The target is a thioesterase from Silvanigrellales.

Target sequence: MNNLLNKIVIDIKWTDLDAYNHLNNSKFFDFMTEARAKYFWEFALESPIQLILHECNILFKKQYRYPNSIILEQYIENKEAASFELKYIFKSSINDDIHAEAKVKMVTFDAEKNRVCRIPKELLSLLEMKN

Starting minibinder: MRVKSMRDALKMSIKLAEALKGLPEDRIKSINETKYLDGSRRVTARVEFYGDPDPVDIEFKLN

The predicted pose of the binder on its target:
């Protein structure tokens, strides 16, 4: 898809497993945060405008077992004046099976004025689809 | 509302993991989390309990 922002690979640690020997459901949220951190890090350091996670929805399709690695793809889907939506696909490195899909709504926030604000130009450039 | 950096977002999963401990985690089919202006979070887990043909939504609030 031409709306792919980045892709990260995460090695599953056995300490990430739940009592059923599957990847803990809460870890998916950590991994999505890592994908956002890696893509938006420089904007977050340089800008007074903050990215607020407003909503996250995840659908679990298939359990991860150890050992495995996650291929996590992060996509831009929608942009509004002060918000944008990201889509995540969690794949297996072994066979490209989709284990989970998620959608996240991010809001741009001016911490100095304590208000939601328009997406700044430098962030818009990061949200542009790649050819 | 006091807005925190991405670093604060990275710590959110600990509270989520603790809240989910009472649920059969391998039976959770989806999770929705919404963050409100006061910093609180509403979480809804859709669970298919053993022996029940219909999934149930379980809601809890985190700070």
């Amino acid at each position: 898809m031409n709306n792919l922002l980045n892709k990260i690979v995460i090695d599953i640690k056995w300490t990430d497993l739940d009592a059923y020997n599957h990847l803990n459901n809460s870890k998916f949220f950590d991994f999505m945060t890592e994908a956002r951190a890696k893509y938006f890090w420089e904007f977050a350091l340089e800008s007074p405008i903050q990215l607020i996670l407003h909503e996250c929805n995840i659908l679990f399709k298939k359990q991860y077992r150890y050992p495995n690695s996650i291929i996590l793809e992060q996509y831009i889907e929608n942009k509004e004046a002060a918000s944008f939506e990201l889509k995540y696909i969690f794949k297996s490195s072994i066979n490209d099976d989709i284990h989970a899909e998620a959608k996240v709504k991010m809001v741009t926030f001016d911490a100095e004025k304590n208000r939601v604000c328009r997406i700044p130009k430098e962030l818009l450039s990061l949200l542009e689809m790649k050819n | 509302m006091r807005v925190k950096s991405m670093r604060d977002a990275l710590k959110m999963s600990i509270k989520l993991a603790e809240a989910l401990k009472g649920l059969p985690e391998d039976r959770i089919k989806s999770i929705n989390e919404t963050k409100y202006l006061d910093g609180s979070r509403r979480v809804t887990a859709r669970v298919e309990f053993y022996g029940d043909p219909d999934p149930v939504d379980i809601e809890f609030k985190l700070n």

Every structure here, like every gain, loss or tie, is a computational estimate rather than a measurement.

## Leu10 to phenylalanine

Q: How does the binder mutant L10F rank against the starting design?

A: Level with it in predicted binding. Leu10, on the binder's first helix, only grazes target Asp30, and phenylalanine finds no lasting partner. The starting design remains the current lead.

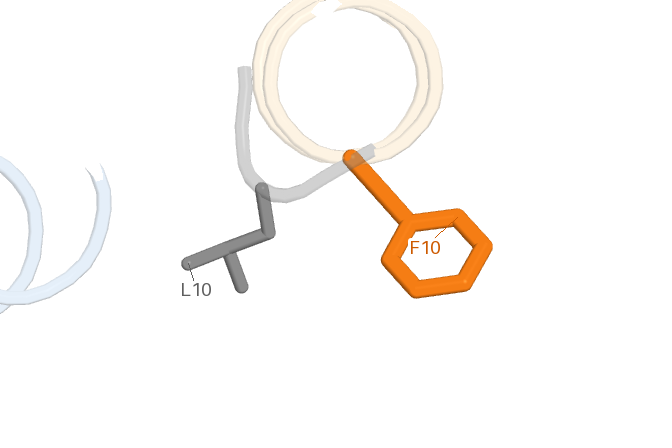
L10F in overlay, with the old side chain gray and the new one orange; target residues, blue in other close-ups, are too distant to appear. Dashes in these pictures mark polar contacts in a single prediction; a bond that most other predictions lack is treated as absent in the text.

## Ile31 to phenylalanine

Q: Is I31F better, worse or a tie?

A: Far worse, by prediction. Ile31, on the binder's first strand, rests against target Phe29 and Phe60 and pairs its backbone with target Ile58. The mutant cannot be placed reliably, perhaps because a rigid ring is too bulky here.

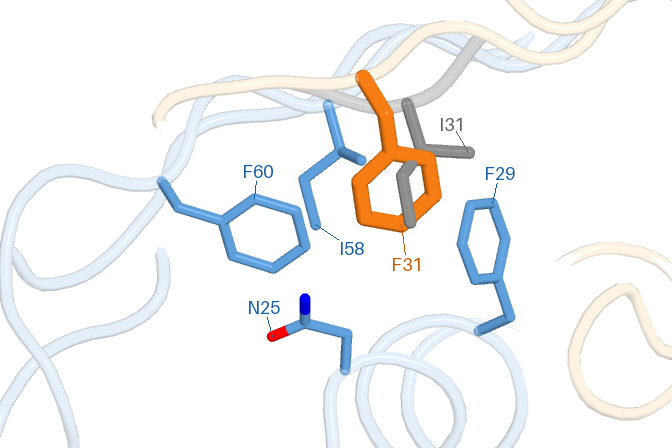
I31F with target Asn25, Phe29, Ile58 and Phe60.

## Ser30 to glycine

Q: Does S30G enhance affinity, reduce it or leave it alone?

A: It sharply reduces predicted affinity. Binder Ser30 lies against target Leu59, and with glycine no dependable binding arrangement emerges. Losing the side chain and loosening the backbone may unsettle the strand.

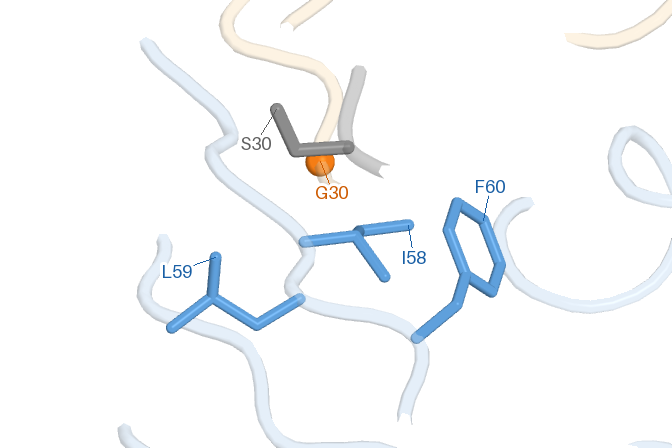
S30G with target Ile58, Leu59 and Phe60.

## Asp26 to phenylalanine

Q: Where does D26F rank against the current lead?

A: Far below it in predicted binding. Asp26, in a binder loop, sits against target Tyr20. The mutant's placement is uncertain, which suggests that a large greasy ring is a poor substitute for this compact polar group.

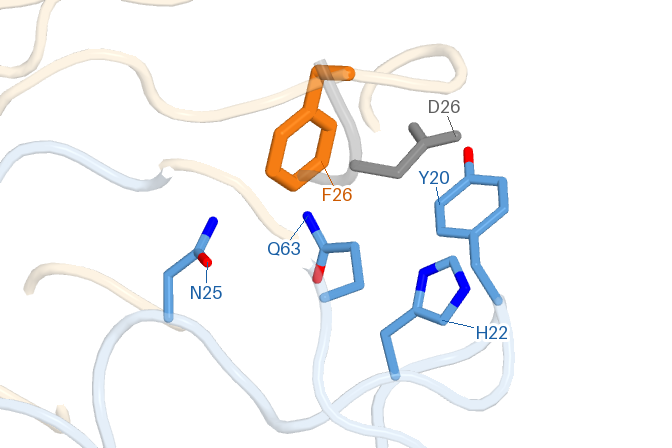
D26F overlaid on the earlier pose, with target Tyr20, His22, Asn25 and Gln63.

## Ile28 to tyrosine

Q: Better, worse or a tie for I28Y?

A: The prediction is much worse. Ile28, in the same binder loop, makes a hydrophobic contact with target Phe60. The tyrosine mutant has no convincing bound position, possibly because its longer, polar-tipped side chain does not fit.

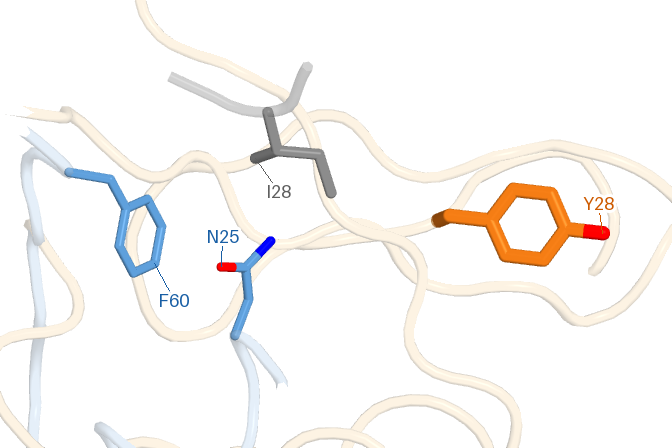
I28Y overlaid on the earlier pose, with target Asn25 and Phe60.

## Lys35 to arginine

Q: Is K35R affinity-enhancing, affinity-reducing or neutral?

A: It is predicted to enhance affinity, and becomes the current lead. Lys35, on the binder's first strand, holds target His54 through backbone hydrogen bonds. Arginine keeps these and also settles against target Leu53 and His54. That added surface contact may explain the gain.

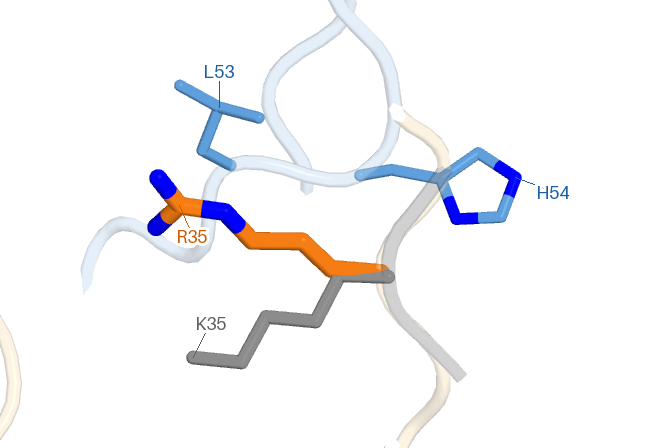
K35R with target Leu53 and His54.

## Glu33 to isoleucine

Q: Does E33I land above, below or level with the current lead?

A: Far above it in predicted binding, so E33I/K35R takes over. Binder Glu33 offers only backbone pairing with target Cys56. Isoleucine retains this and nestles against target Phe29 and Cys56. A branched, strand-friendly hydrocarbon probably suits that nonpolar patch better than a charge does.

Other shifts may contribute. Binder Ser5 and Asp26 gain hydrogen bonds to target Leu51 and Gln63, respectively, and binder Glu25 escapes the like charge of target Asp18. Binder Arg35, however, loses its contact with target Leu53.

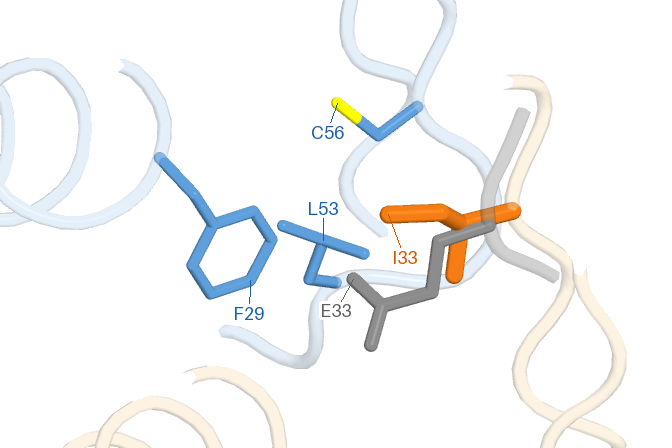
E33I with target Phe29, Leu53 and Cys56.

## Asp26 to serine

Q: Does D26S come out better, worse or tied?

A: Far worse, as computed. Binder Asp26 now touches target Tyr20 and makes a backbone hydrogen bond to target Gln63. Serine maintains neither, and may be too small to keep the loop seated.

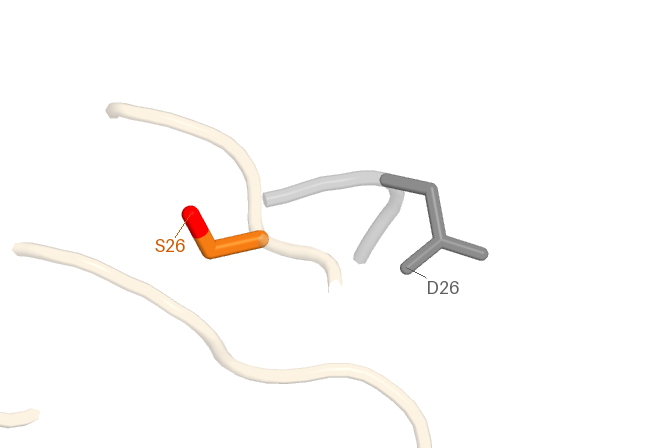
D26S in overlay, with no target residue near enough to draw.

## Glu48 to lysine

Q: Does E48K raise affinity, lower it or have no effect?

A: It lowers predicted affinity. Position 48, on the binder's second strand, has no consistent target partner with either residue. Elsewhere, the binder's helix gains contacts while its Asp26, Lys29 and Asn32 each lose one. The charge reversal may act indirectly, but local contacts offer no explanation.

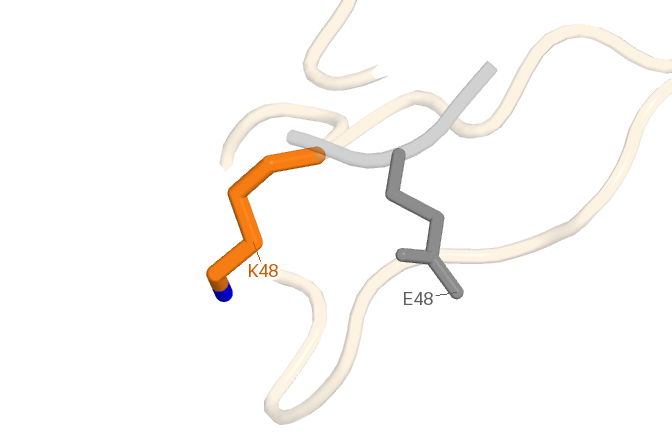
E48K in overlay, with no target residue within drawing range.

## Asn32 to leucine

Q: How does N32L compare with the current lead?

A: Level in predicted binding. Asn32, on the binder's first strand, hydrogen-bonds to target Asn57. Leucine gives up that bond and leans on target Glu55 and Asn57, while binder Lys29 loses contact with target Leu59. The trade appears even, and the lead keeps asparagine.

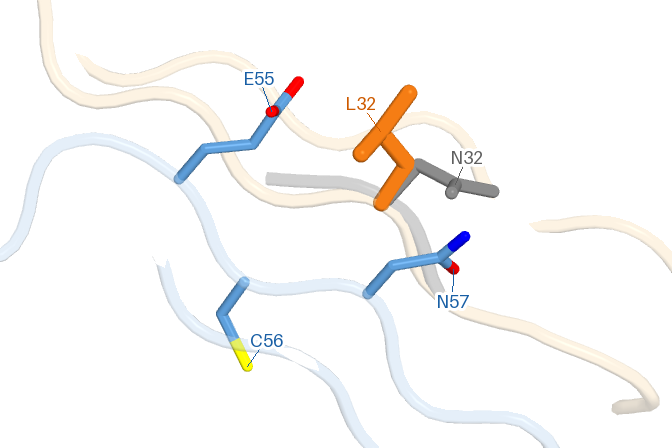
N32L with target Glu55, Cys56 and Asn57.

## Thr34 to isoleucine

Q: Is T34I a win, a loss or a tie?

A: A predicted tie, so it is not adopted. Both residues at this binder strand position only skim target His54 and Glu55. Extra hydrophobic surface presumably earns little when so little of it meets the target.

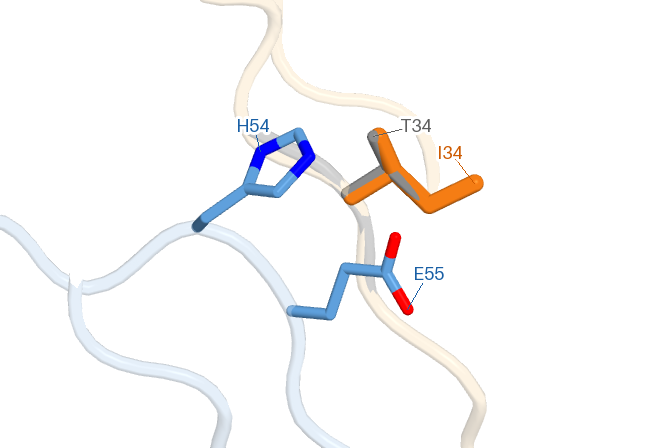
T34I with target His54 and Glu55.

## Leu20 to isoleucine

Q: Does L20I strengthen binding, weaken it or neither?

A: Neither, in the prediction. Leu20, on the binder's helix, brushes target Asn25 and Ser26, while isoleucine brushes only Asn25. Such slight contacts seem to matter little, and leucine stays.

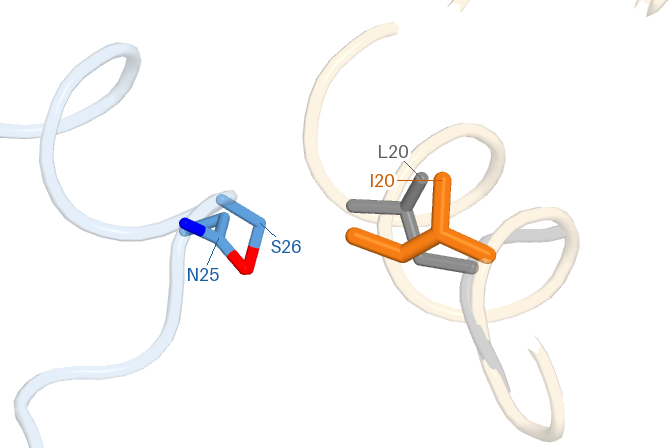
L20I with target Asn25 and Ser26.

## Leu10 to phenylalanine, revisited

Q: Where does L10F rank when added to E33I/K35R?

A: Level with the current lead in computed binding. Binder Leu10 now has no regular target partner, and phenylalanine just reaches target Asp30. The position looks peripheral in both backgrounds, and the lead is unchanged.

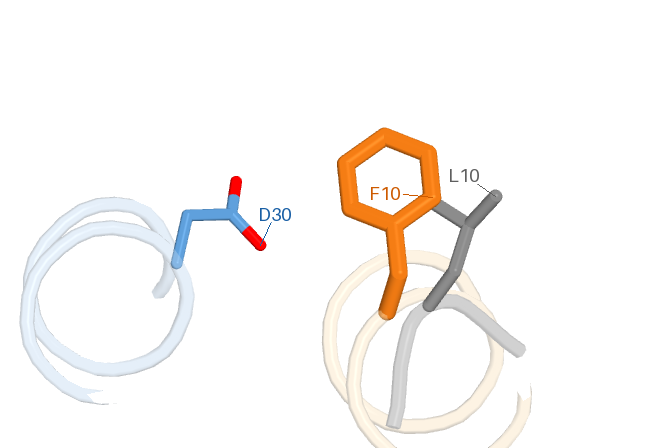
L10F with target Asp30.

## Lys29 to tyrosine

Q: Better, worse or a tie for K29Y?

A: Predicted to be worse. Tyrosine preserves the binder strand's backbone pairing with target Phe60 but loses lysine's contact with target Leu59. Binder Asn32 also lets go of target Asn57, and binder Glu25 approaches the like-charged target Asp18. These changes may add up, though similar ones appear in neutral mutants, so the cause is uncertain.

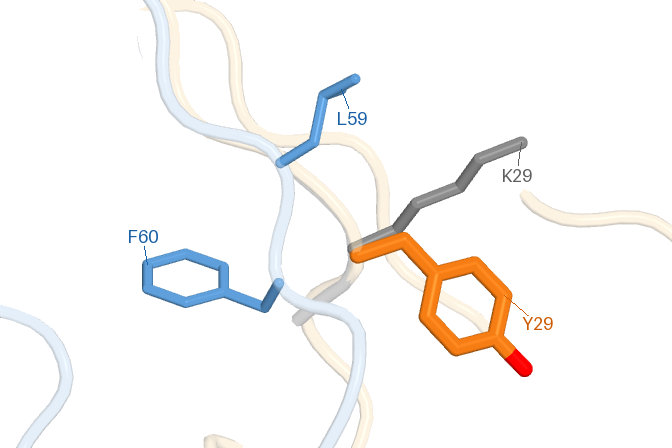
K29Y with target Leu59 and Phe60.

## Asn32 to glutamine

Q: Is N32Q affinity-enhancing, affinity-reducing or neutral?

A: Neutral, as modelled, and it is not kept. The longer amide loses the hydrogen bond to target Asn57 and only lightly touches that residue and its neighbour Cys56. As with N32L, the bond looks dispensable.

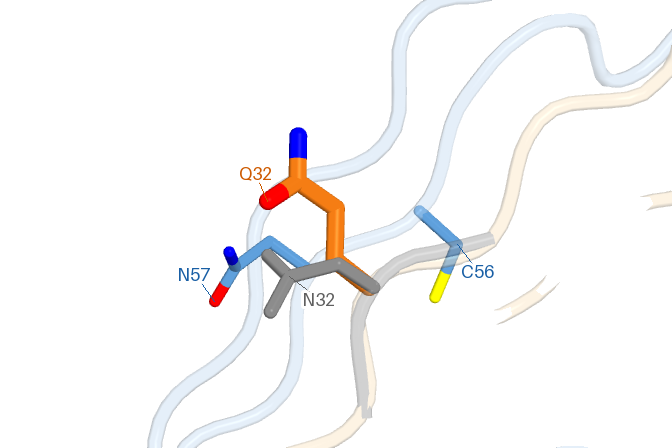
N32Q with target Cys56 and Asn57.

## Arg2 to glutamine

Q: Does R2Q sit above, below or level with the current lead?

A: Level in predicted binding, so arginine stays. Arg2, in the binder's opening loop, has only glancing contacts. Glutamine fits against target Ala44 and Gln50 and hydrogen-bonds to the target backbone at Ile49 and Leu51. Binder Ser5 loses its own bond to Leu51, which may offset the additions.

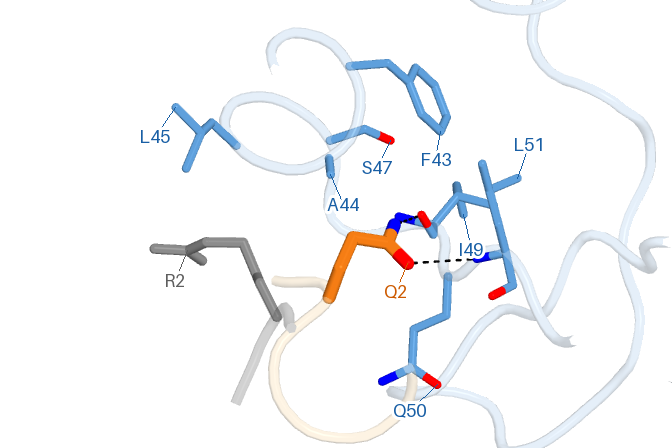
R2Q with target residues including Ala44, Ile49, Gln50 and Leu51.

## Asp26 to asparagine

Q: Is D26N better, worse or tied?

A: A computed tie, leaving the lead as it is. Asparagine preserves both the contact with target Tyr20 and the backbone hydrogen bond to target Gln63. Set beside D26F and D26S, this suggests that size and shape matter more here than negative charge.

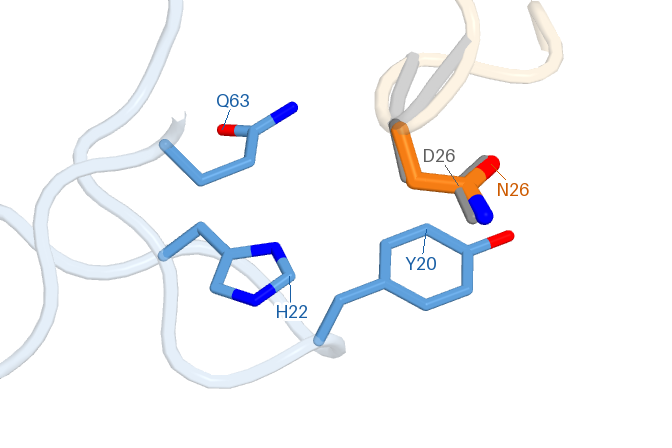
D26N with target Tyr20, His22 and Gln63.

## Ile31 to tryptophan

Q: Does I31W enhance affinity, reduce it or leave it alone?

A: It greatly reduces predicted affinity. Tryptophan keeps isoleucine's links to target Ile58 and Phe60, adds contacts with target Phe29 and Cys56, and hydrogen-bonds to the backbone of target Asn25. Yet binder Asp26, Lys29 and Asn32 each lose an interaction. As with I31F, bulk is the likely problem: a big ring can touch more while disturbing the surrounding fit.

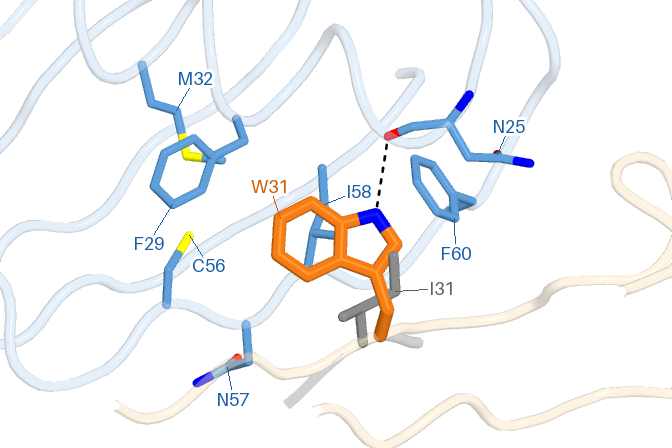
I31W with target residues including Asn25, Phe29, Cys56, Ile58 and Phe60.

## Arg35 to leucine

Q: How does R35L rank against the current lead?

A: Level in predicted binding, and arginine is retained. Leucine drops arginine's contact, now with target Ile52, but keeps the backbone hydrogen bonds to target His54. Binder Ala9 also comes against target Phe29. In this background, a positive charge at position 35 seems unnecessary.

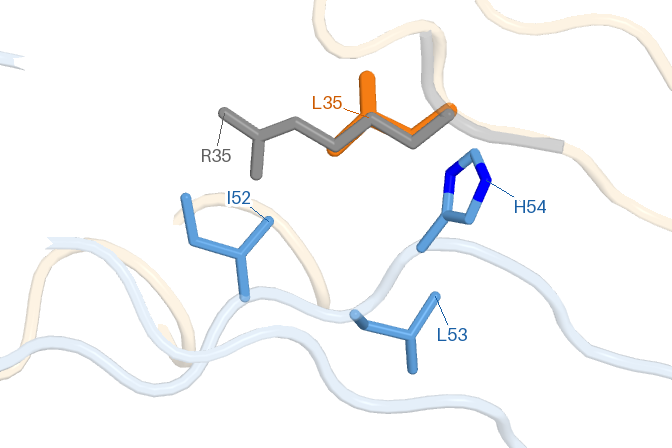
R35L with target Ile52, Leu53 and His54.

## What this target wants

The best design overall is E33I/K35R, which has a confidently modelled interface and is predicted to bind far better than the start.

Final sequence: MRVKSMRDALKMSIKLAEALKGLPEDRIKSINITRYLDGSRRVTARVEFYGDPDPVDIEFKLN

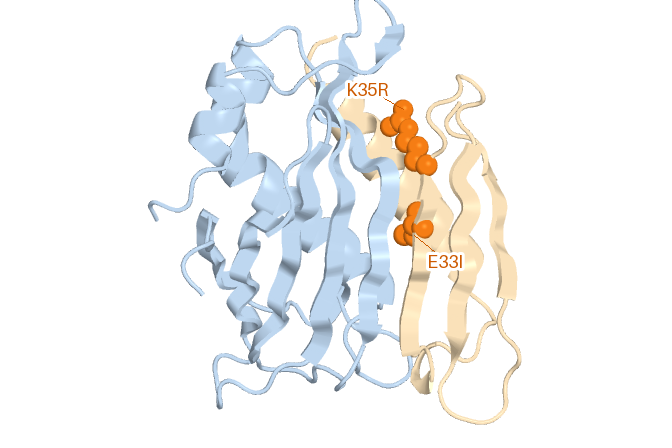
The final complex, with the target pale blue, the binder pale orange and the E33I/K35R side chains as orange spheres.

The predictions favor a binder strand that pairs with the target's own, with binder positions 29, 31, 33 and 35 bonded through their backbones to target Phe60, Ile58, Cys56 and His54. The binder's helix adds support, placing Met6 on target Ala37 and Met12 on target Phe29, while its Ser13 hydrogen-bonds to target Asp30.

They also favor medium-sized hydrophobic side chains facing target Phe29, Cys56 and Phe60, supplied by isoleucine at binder positions 28, 31 and 33. Position 26 suits aspartate or asparagine. At 35, arginine improves on lysine, and leucine does as well as arginine once Ile33 is present. Binder positions 2, 10, 20, 32 and 34 tolerate the mutations tried, without benefit.

The predictions argue against aromatic replacements at binder positions 26, 28, 29 and 31, serine at 26, glycine at 30 and lysine at 48.